Target, tyrosinase C-terminal domain-containing protein from Laccaria (possibly one domain of it): MNFWDWTARIECEKYELGQSYTVIVFLGEVPEDPMDWLICPQFVGAHHAMVDSGRGPVLEEGFVHLSTAIAERSHLGSLEPKAVEPYLKKNLNWRVQKKDDSAAQLNSLEVCIFATRMIYPPDSHFPVPAEKRRFGSITHGRQGGCRSL
Starting binder, a nanobody, with residues numbered sequentially along the chain: QVQLVESGGGLVQAGGSLKVSCAASGRIFSNRQYAWFRQAPGKEREFVSGIFFRVLKLYADSVKGRFTISRDNTKNTVSLQMDSLKPEDTAVYYCAAYRLSIGGGPPEPEGLYWGQGTQVTVSS

Predicted starting complex, target first:
């Protein structure tokens, strides 16, 4: 008995933009107008980077949970990697939004996909993690994607 | 804090059907995973079925094709429809709720809740 739990890890240089920003994750086509990003049906989640007057290099790290959105929207009936990898490769998108709601680009951005196989051991009353996998190919080659496979 | 109350247990003849339900009380229903476990006399509590990420349904091999789990978010209930019942399905059925850790860690201990159970008895 097992299932897979999917997460996007967002990493970047904290101070690259010199201001606070939000990295927003979507499933499906992203609206052209940034004013629609946080309210559109494609929205999955966001990481808000709170940036003070400091300076880098400092790693900024955030996580966006994907499993519920994949399960509800994909019509796959499964969260197995064989089914989810091509779905995410086609449908996963991200954008960076500044405080004034305008679009920005983070050159240091890496959005990397991970999944954990959760199992029910014979003597457990709740699922436990058995295997965590990195799926670099899902975002590799895209601006803001994972730099290694 | 979530409280779980099972209902719908009873006595039924083999081949019959029964529906058990789990009503969740508390402030945070939508962010939890729900599962049914059962415990027969002299046996350990075992997984029966679960509903994860609001829609992903899991079943133990012994109940696949006979049992159907469902979730009603407006009533804050999770139900288990049990068809083609067998005497070996006789057990106390427990509802469990928990929250999975972000990033794939084990469930948070403070987010694990159990109901008191409902007896299902299948006579031959």
């Amino acid at each position: 008995m097992n299932f897979w739990d999917w997460t996007a890890r967002i990493e970047c240089e904290k101070y690259e933009l010199g201001q606070s920003y939000t990295v927003i994750v979507f499933l499906g086509e992203v609206p052209e107008d940034p004013m629609d990003w946080l309210i559109c049906p494609q929205f999955v989640g966001a990481h808000h980077a709170m940036v003070d007057s400091g300076r880098g290099p400092v790693l900024e790290e955030g996580f966006v949970h994907l499993s519920t959105a994949i399960a509800e929207r994909s019509h796959l009936g499964s969260l197995e990697p064989k089914a989810v990898e091509p779905y995410l490769k086609k449908n996963l998108n991200w954008r960076v939004q500044k405080k004034d709601d305008s679009a920005a680009q983070l050159n240091s951005l890496e959005v990397c996909i991970f999944a954990t196989r959760m199992i029910y051991p014979p003597d457990s009353h709740f699922p436990v993690p058995a295997e965590k996998r990195r799926f670099g190919s899902i975002t590799h080659g895209r601006q803001g994607g994972c730099r290694s496979l | 804090q979530v409280q779980l109350v099972e209902s719908g247990g009873g006595l039924v003849q083999a081949g019959g059907s029964l529906k058990v339900s789990c009503a969740a009380s508390g402030r945070i229903f939508s962010n939890r995973q729900y599962a049914w476990f059962r415990q027969a006399p002299g046996k350990e509590r075992e997984f029966v079925s679960g509903i994860f990420f609001r829609v992903l349904k899991l079943y133990a091999d012994s109940v696949k094709g006979r049992f159907t789990i469902s979730r009603d978010n407006t009533k804050n209930t999770v139900s288990l429809q049990m068809d083609s019942l067998k005497p070996e399905d006789t057990a106390v059925y427990y509802c469990a709720a928990y929250r999975l850790s972000i990033g794939g860690g084990p469930p948070e201990p403070e987010g694990l809740y159990w109901g008191q159970g409902t007896q299902v008895t299948v006579s031959s």

All structures here are computed, and wherever this text speaks of stronger or weaker binding, it reports a computer's prediction and not a measurement.

## Variant 1: Phe52 to Ser

Phe52 to Ser is predicted to weaken binding to the target by a large margin. The starting binder serves as the first baseline, and there Phe52, in CDR2, rests against target Phe3 and Tyr120. With Ser52 the model no longer settles on a reliable placement, so there are no new contacts to read. A likely reason is polarity: serine offers a small hydroxyl group where two aromatic residues of the target favor a nonpolar partner. The baseline keeps Phe52.

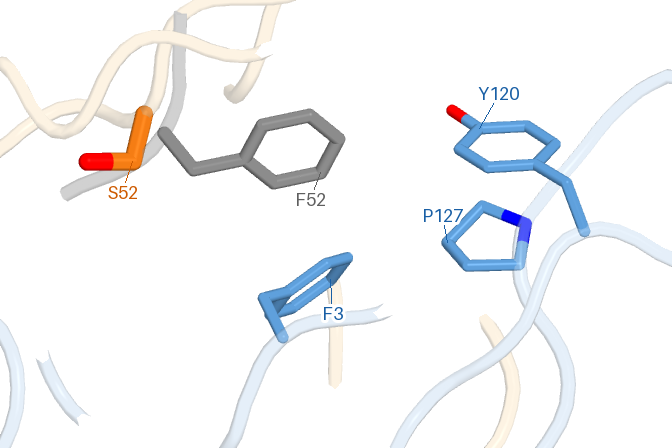
Phe52 to Ser, with the variant laid onto the earlier design's pose: old side chain in gray, new one in orange, and target Phe3, Tyr120 and Pro127 in blue. In every panel, a dashed line is a polar contact in that particular model; the discussion ignores those that don't recur across predictions.

## Variant 2: Gly105 to Lys

Relative to the baseline, Gly105 to Lys is predicted to make the interaction with the target neither stronger nor weaker. Gly105 sits in CDR3 and only grazes target Met118 and Pro129. Lys105 makes no lasting contact at all. Nearby, binder Ile102 gains packing on target Phe63, while binder Pro107 loses its contact with target Pro127. The long, charged side chain probably finds little to pair with beside a methionine and a proline. The edit is not carried forward.

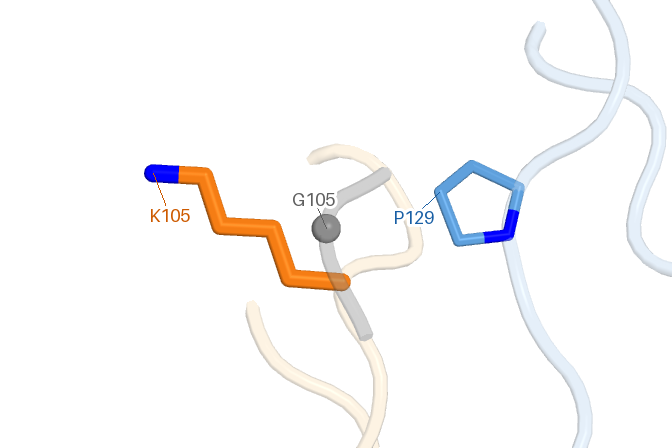
Gly105 to Lys in CDR3, shown beside target Pro129.

## Variant 3: Phe53 to Tyr

There is reason to expect that Phe53 to Tyr makes binding to the target neither stronger nor weaker. In the baseline, this CDR2 residue packs against target Phe3, Asp5, His65, Ser67, Thr68 and Leu79. Tyr53 keeps nearly all of that and adds a hydrogen bond to Asp5. Elsewhere, binder Phe37 loses its packing on target Tyr120, and binder Pro107 loses Pro127. Tyrosine is essentially phenylalanine with a hydroxyl group, so the ring's role survives, and the new hydrogen bond may simply be offset by the losses. The baseline retains Phe53.

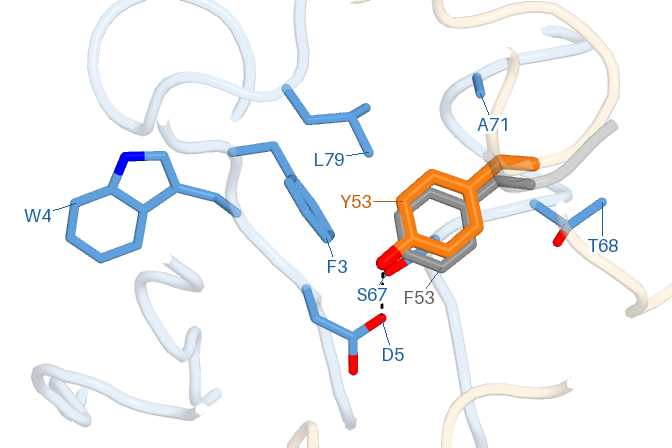
Phe53 to Tyr in CDR2, with target Phe3, Asp5, Thr68 and Leu79 among the residues drawn.

## Variant 4: Phe52 to Asn, Leu100 to Phe and Gly104 to Pro

Phe52 to Asn, Leu100 to Phe and Gly104 to Pro together are predicted to weaken binding to the target greatly. In the baseline, Phe52 packs on target Phe3 and Tyr120, and Leu100, in CDR3, also packs on Phe3. Gly104, in the same loop, only brushes Thr116, Met118 and Pro129. None of the three new residues is placed with confidence. Polar asparagine is a plausible culprit against the aromatic pair, but the edits arrive together and their shares cannot be separated. The baseline stands.

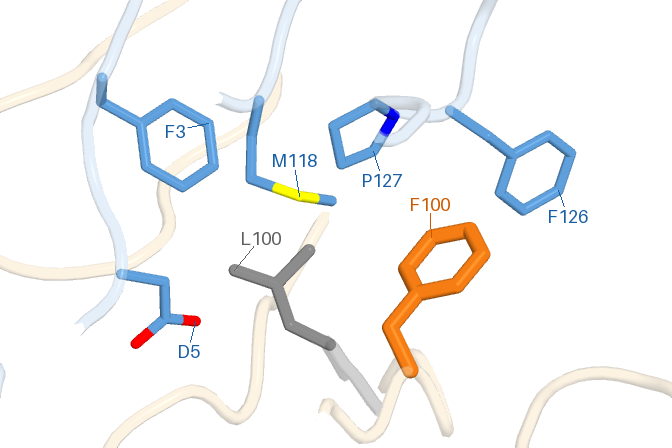
Leu100 to Phe in CDR3, with target Phe3, Asp5, Met118, Phe126 and Pro127.

## Variant 5: Tyr98 to Arg and Leu100 to Thr

Relative to the baseline, Tyr98 to Arg and Leu100 to Thr are predicted to make the interaction with the target much weaker. Both residues belong to CDR3. Tyr98 hydrogen-bonds to target Tyr120 and packs on Pro127, while Leu100 packs on Phe3. Neither replacement receives a dependable pose. One edit puts a charge where an aromatic ring was and the other puts a polar group where a nonpolar one was, which probably suits these mostly nonpolar neighbors poorly. Which edit matters more is unknown, and neither is kept.

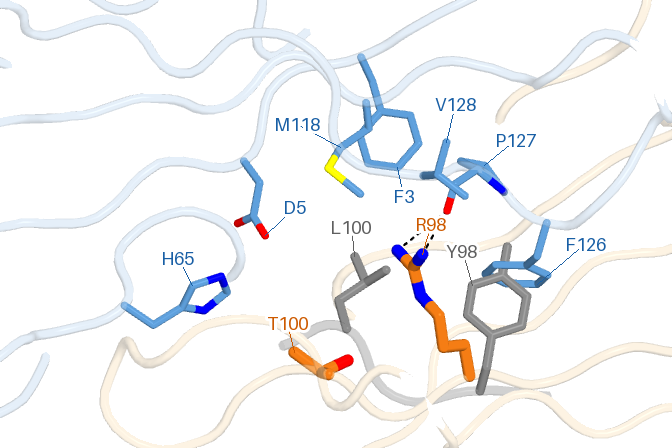
Tyr98 to Arg and Leu100 to Thr in CDR3, with target Phe3, Met118, Phe126 and Pro127 among the residues drawn.

## Variant 6: Leu56 to Arg and Tyr59 to Phe

There is reason to expect that Leu56 to Arg and Tyr59 to Phe make binding to the target far weaker. Both positions are in CDR2. Leu56 packs on target Leu79, a nonpolar pairing, whereas Tyr59 merely skims Met1. The variant yields no trustworthy position for either new side chain. Placing arginine's positive charge against a leucine is the likelier problem, since Tyr59 contributes so little contact, but the two edits are not tested apart. The baseline is unchanged.

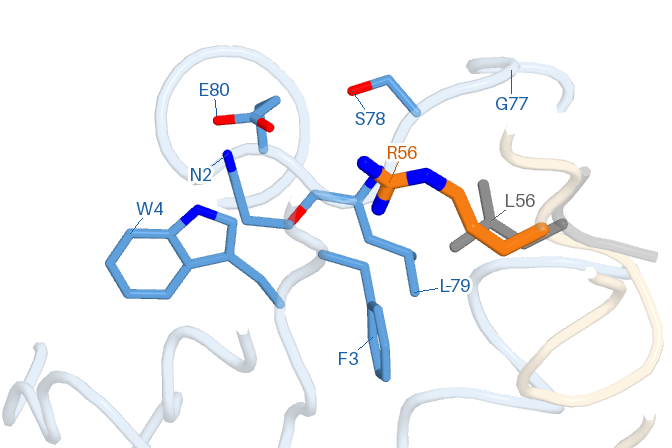
Leu56 to Arg in CDR2, with the variant laid onto the earlier design's pose and target Phe3, Trp4, Gly77 and Leu79 among the residues drawn.

## Variant 7: Phe52 to Thr and Pro106 to Asp

Phe52 to Thr and Pro106 to Asp are together predicted to weaken binding to the target severely. Phe52 again starts out against target Phe3 and Tyr120, and Pro106, in CDR3, starts out against Pro129. The model places neither Thr52 nor Asp106 reliably. Both edits swap a nonpolar side chain for a more polar one beside nonpolar or aromatic target residues, which may explain the drop, though not how it divides between them. The baseline carries on as before.

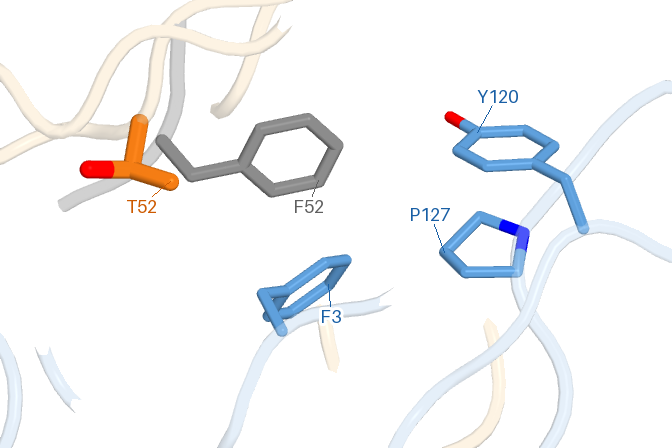
Phe52 to Thr in CDR2, with the variant laid onto the earlier design's pose and target Phe3, Tyr120 and Pro127 drawn.

## Variant 8: Arg54 to Tyr, Tyr59 to Thr and Pro107 to Tyr

Relative to the baseline, Arg54 to Tyr, Tyr59 to Thr and Pro107 to Tyr are predicted to make the interaction with the target much weaker. In CDR2, Arg54 forms a salt bridge with target Glu72 and packs on Thr68; Tyr54 keeps only Thr68. Thr59 grazes Met1, just as Tyr59 does. In CDR3, residue 107 moves from target Phe126 and Pro127 to Met118, and binder Pro106 loses Pro129. Tyrosine cannot replace arginine's charge opposite Glu72, a probable part of the cost, but the three edits remain entangled. None is adopted.

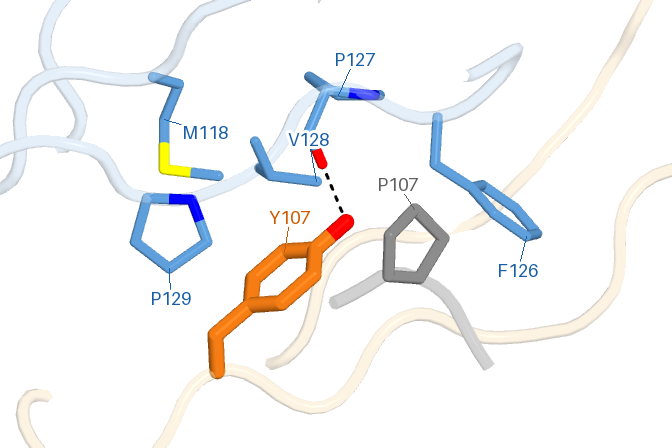
Pro107 to Tyr in CDR3, with the old binder laid onto the new pose and target Met118, Phe126, Pro127 and Pro129 among the residues drawn.

## Variant 9: Gly103 to Glu and Pro106 to Tyr

There is reason to expect that Gly103 to Glu and Pro106 to Tyr make binding to the target stronger. Both are CDR3 positions. Gly103 only skims target Thr7, Thr116 and Lys132, and Glu103 holds no steady contact. Tyr106 keeps proline's packing on Pro129 and adds Lys132. Around them, binder Ile102 gains Phe63 and Val64, and the backbone of binder Gly105 hydrogen-bonds to Lys132, while binder Pro107 gives up Phe126 and Pro127. Tyrosine's larger surface may help, though the pair is not tested separately. Both edits are carried forward, and the baseline now has Glu103 and Tyr106.

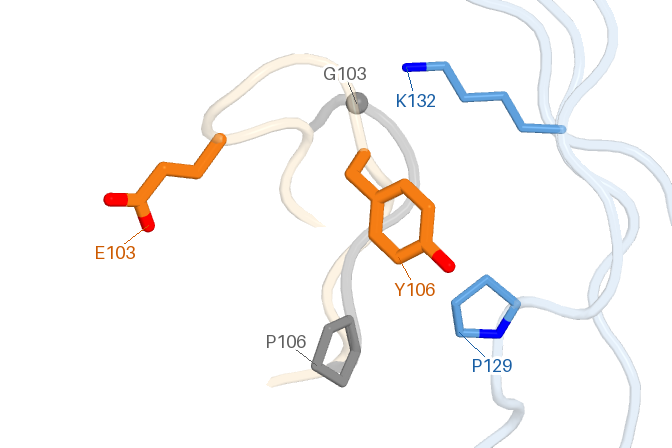
Pro106 to Tyr and Gly103 to Glu in CDR3, with the old binder laid onto the new pose beside target Pro129 and Lys132.

## Variant 10: Phe52 to Ile

Phe52 to Ile is predicted to strengthen binding to the target. The CDR2 side chain keeps its packing on target Phe3 but gives up Tyr120. The contacts do not explain a gain, because the list gets shorter. What can be said is that isoleucine, like phenylalanine, is nonpolar, so the character of the Phe3 contact is preserved. Ile52 joins the baseline alongside Glu103 and Tyr106.

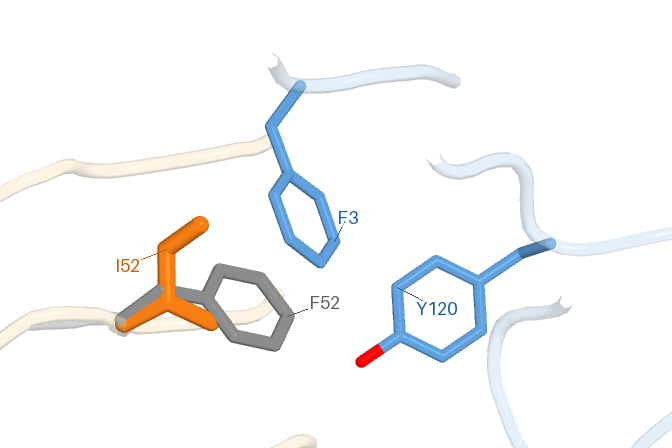
Phe52 to Ile in CDR2, facing target Phe3 and Tyr120.

## Variant 11: Pro107 to Tyr

Relative to the baseline, Pro107 to Tyr is predicted to make the interaction with the target much weaker. In the current baseline, this CDR3 proline packs on target Asp5, Thr116 and Met118. Tyr107 leaves all three and packs on Phe126 instead. Its neighbors suffer too: binder Tyr98 loses Phe126, and binder Tyr106 loses Lys132. Tyrosine's bulk is the probable reason, as the space that holds a compact proline may not accept a large ring. The baseline keeps Pro107.

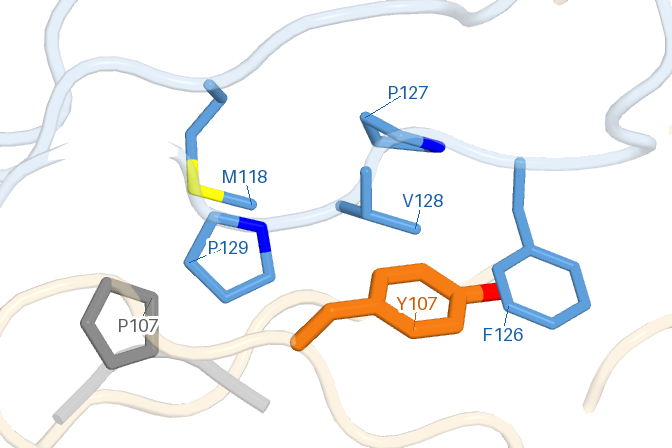
Pro107 to Tyr in CDR3, with the old binder laid onto the new pose and target Met118, Phe126, Pro127 and Pro129 among the residues drawn.

## Variant 12: Tyr98 to Phe, Pro107 to Ser and Glu108 to Val

There is reason to expect that Tyr98 to Phe, Pro107 to Ser and Glu108 to Val make binding to the target stronger. All three lie in CDR3. Phe98 loses the hydrogen bond to target Tyr120 and the packing on Tyr120 and Phe126, but keeps Pro127 and gains Phe3. Ser107 stays on Asp5 and Thr116, hydrogen-bonding to Asp5 through its side chain and to Thr116 through its backbone, while Met118 is lost. Residue 108 has no steady contact before or after. Binder Leu100 also gains packing on Asp5 and a backbone hydrogen bond to His65. Small, polar serine seems well matched to Asp5, but no single edit can claim the gain. All three enter the baseline.

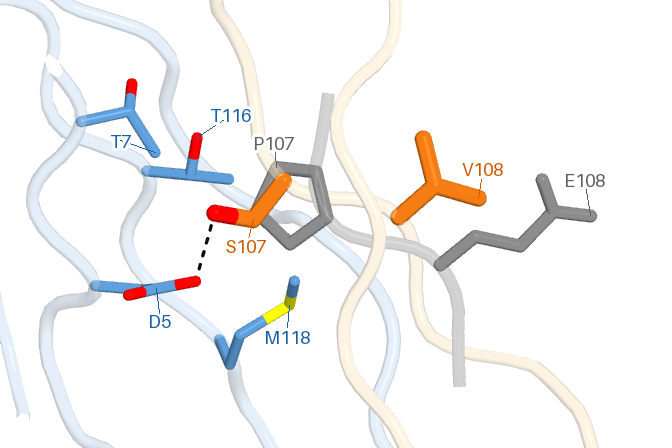
Pro107 to Ser and Glu108 to Val in CDR3, with target Asp5, Thr7, Thr116 and Met118.

## Variant 13: Leu100 to Trp and Ser107 to Arg

Leu100 to Trp and Ser107 to Arg are together predicted to weaken binding to the target by a wide margin. In CDR3, Trp100 stays on target Phe3 and reaches Met118 and Pro127, but loses Asp5 and the backbone hydrogen bond to His65. Arg107 forms a salt bridge with Asp5 and packs on His65, giving up both contacts with Thr116. Binder Phe98 also loses Phe3, and binder Ile102 loses Thr7. Both new side chains are much larger, so crowding is a reasonable guess, with the blame undivided. Neither edit is kept.

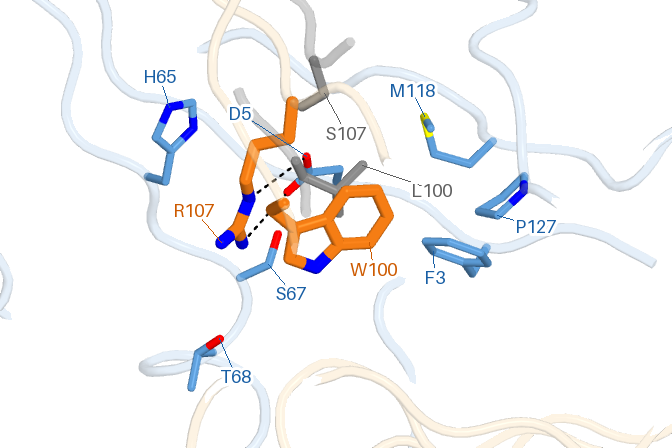
Ser107 to Arg and Leu100 to Trp in CDR3, with target Phe3, Asp5, His65, Met118 and Pro127 among the residues drawn.

## Variant 14: Phe53 to Tyr, Leu100 to Met and Ile102 to Pro

Relative to the baseline, Phe53 to Tyr, Leu100 to Met and Ile102 to Pro are predicted to make the interaction with the target weaker. In CDR2, Tyr53 keeps its packing and gains hydrogen bonds to target Asp5 and to the backbone of Trp4. In CDR3, Met100 holds Asp5 and adds Met118, but loses Phe3 and the backbone hydrogen bond to His65. Pro102 just grazes Phe63, where Ile102 packs on Thr7, Phe63 and His65. Proline's smaller nonpolar surface may account for some of the loss, but the three edits cannot be told apart. The baseline remains.

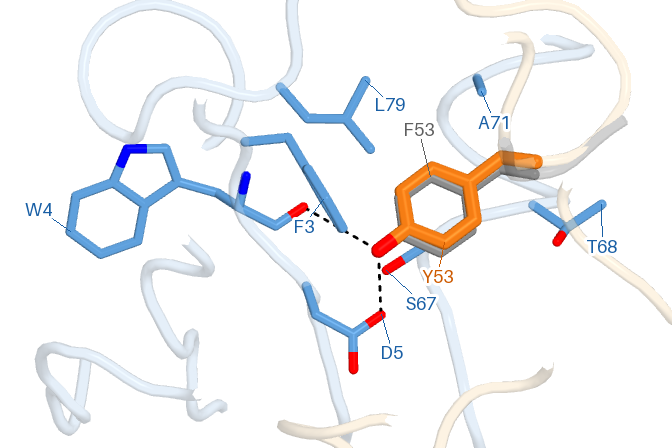
Phe53 to Tyr in CDR2, with target Phe3, Trp4, Asp5, Thr68 and Leu79 among the residues drawn.

## Variant 15: Tyr106 to Arg

There is reason to expect that Tyr106 to Arg makes binding to the target weaker. In the baseline, this CDR3 tyrosine packs on target Phe114, Lys132 and Arg133. Arg106 keeps Lys132 and picks up Pro129, but loses the other two. Backbone hydrogen bonds from binder Leu100 to His65 and from binder Gly105 to Thr7 disappear as well. The simplest explanation is charge: arginine brings a positive group to a patch that already holds a lysine and an arginine. Tyr106 stays in the baseline.

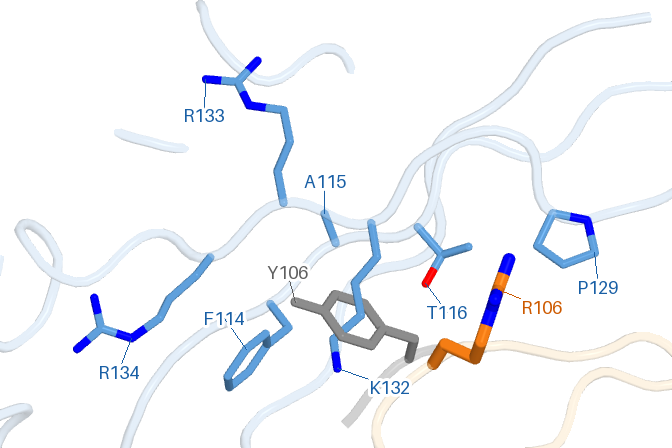
Tyr106 to Arg in CDR3, with target Phe114, Pro129, Lys132 and Arg133 among the residues drawn.

## Variant 16: Ser101 to Gly and Ser107 to Pro

Ser101 to Gly and Ser107 to Pro are together predicted to weaken binding to the target. Both are in CDR3. Residue 101 merely touches target His65 in either form. Pro107 packs on Asp5, Thr116 and Met118, but both of Ser107's hydrogen bonds, to Asp5 and to Thr116, are gone. Binder Leu100 also loses Asp5 and its backbone hydrogen bond to His65. Proline has no polar side chain to offer Asp5, which probably contributes, although the glycine edit is not ruled out. The baseline keeps both serines.

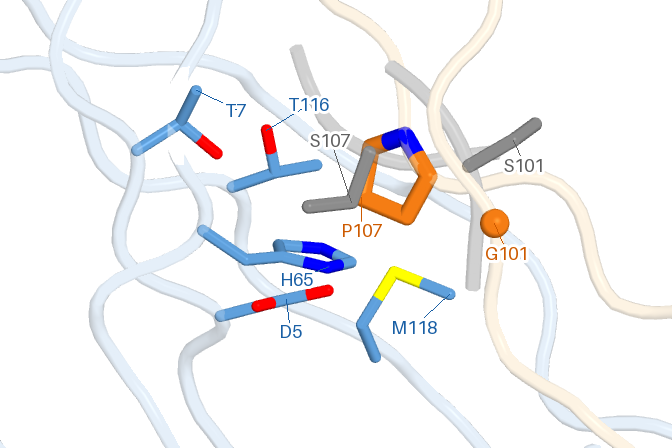
Ser107 to Pro and Ser101 to Gly in CDR3, with target Asp5, Thr7, His65, Thr116 and Met118.

## Variant 17: Phe53 to Arg

Relative to the baseline, Phe53 to Arg is predicted to make the interaction with the target much weaker. This CDR2 edit gains a salt bridge with target Asp5 and a hydrogen bond to His65, and it still packs on Ser67 and Thr68. What it gives up is the packing on Phe3 and Leu79. Binder Arg54 also loses Thr68. The attraction to Asp5 apparently does not make up for the lost aromatic surface. Phe53 stays.

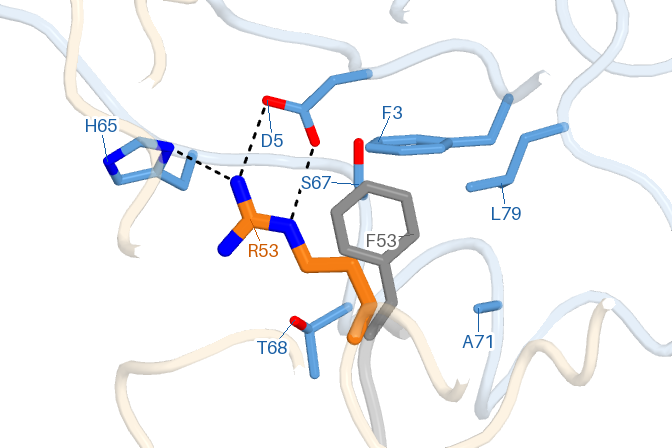
Phe53 to Arg in CDR2, with target Phe3, Asp5, His65, Ser67, Thr68 and Leu79 among the residues drawn.

## The best design and what this target wants

The overall best is the baseline reached with variant 12. It carries Ile52, Phe98, Glu103, Tyr106, Ser107 and Val108, and is predicted to bind far more strongly than the starting binder.

Final binder: QVQLVESGGGLVQAGGSLKVSCAASGRIFSNRQYAWFRQAPGKEREFVSGIIFRVLKLYADSVKGRFTISRDNTKNTVSLQMDSLKPEDTAVYYCAAFRLSIEGGYSVPEGLYWGQGTQVTVSS

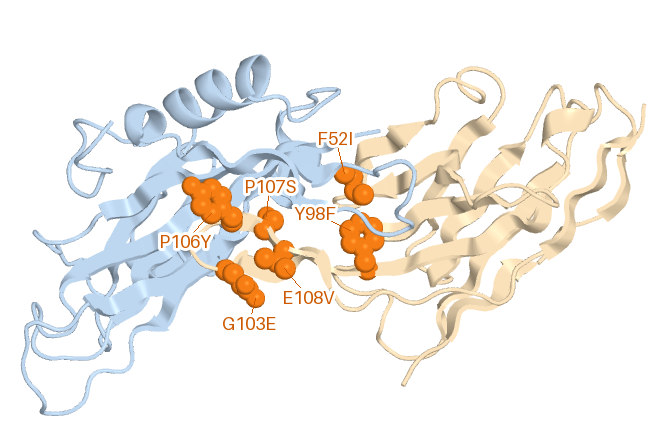
The whole final complex, with the target in pale blue, the binder in pale orange, and the side chains that differ from the start as orange spheres.

In CDR2, the predictions favor a nonpolar side chain at position 52, against target Phe3. Isoleucine does better than phenylalanine, serine alone is far worse, and asparagine and threonine fail in company with other edits. Position 53 favors an aromatic ring: tyrosine alone is about as good as phenylalanine, while arginine is far worse despite its salt bridge with Asp5. Arg54 pairs with Glu72 and is best left alone, as is Leu56 near Leu79, though both are tested only alongside other edits.

In CDR3, position 98 seems to want an aromatic ring near Phe3 and Pro127. Leu100 is worth keeping, since phenylalanine, threonine, tryptophan and methionine all appear in weaker variants, though never alone. Ile102 fills a place among Thr7, Phe63 and His65 that proline, again in company, hardly touches. Position 106 favors tyrosine beside Lys132 and Arg133, and a positive charge there is unfavorable. Position 107 favors a small side chain, with serine able to hydrogen-bond to Asp5; tyrosine alone is far worse there.

The general advice is to avoid polar or charged groups against Phe3 and Leu79, added positive charge near Lys132 and Arg133, and bulk at position 107. A new salt bridge is no guarantee either, as both arginines that reach Asp5 belong to much weaker variants. One spot remains untested: framework Glu44 lies close to target Asp123, and two like charges there could be mildly unfavorable.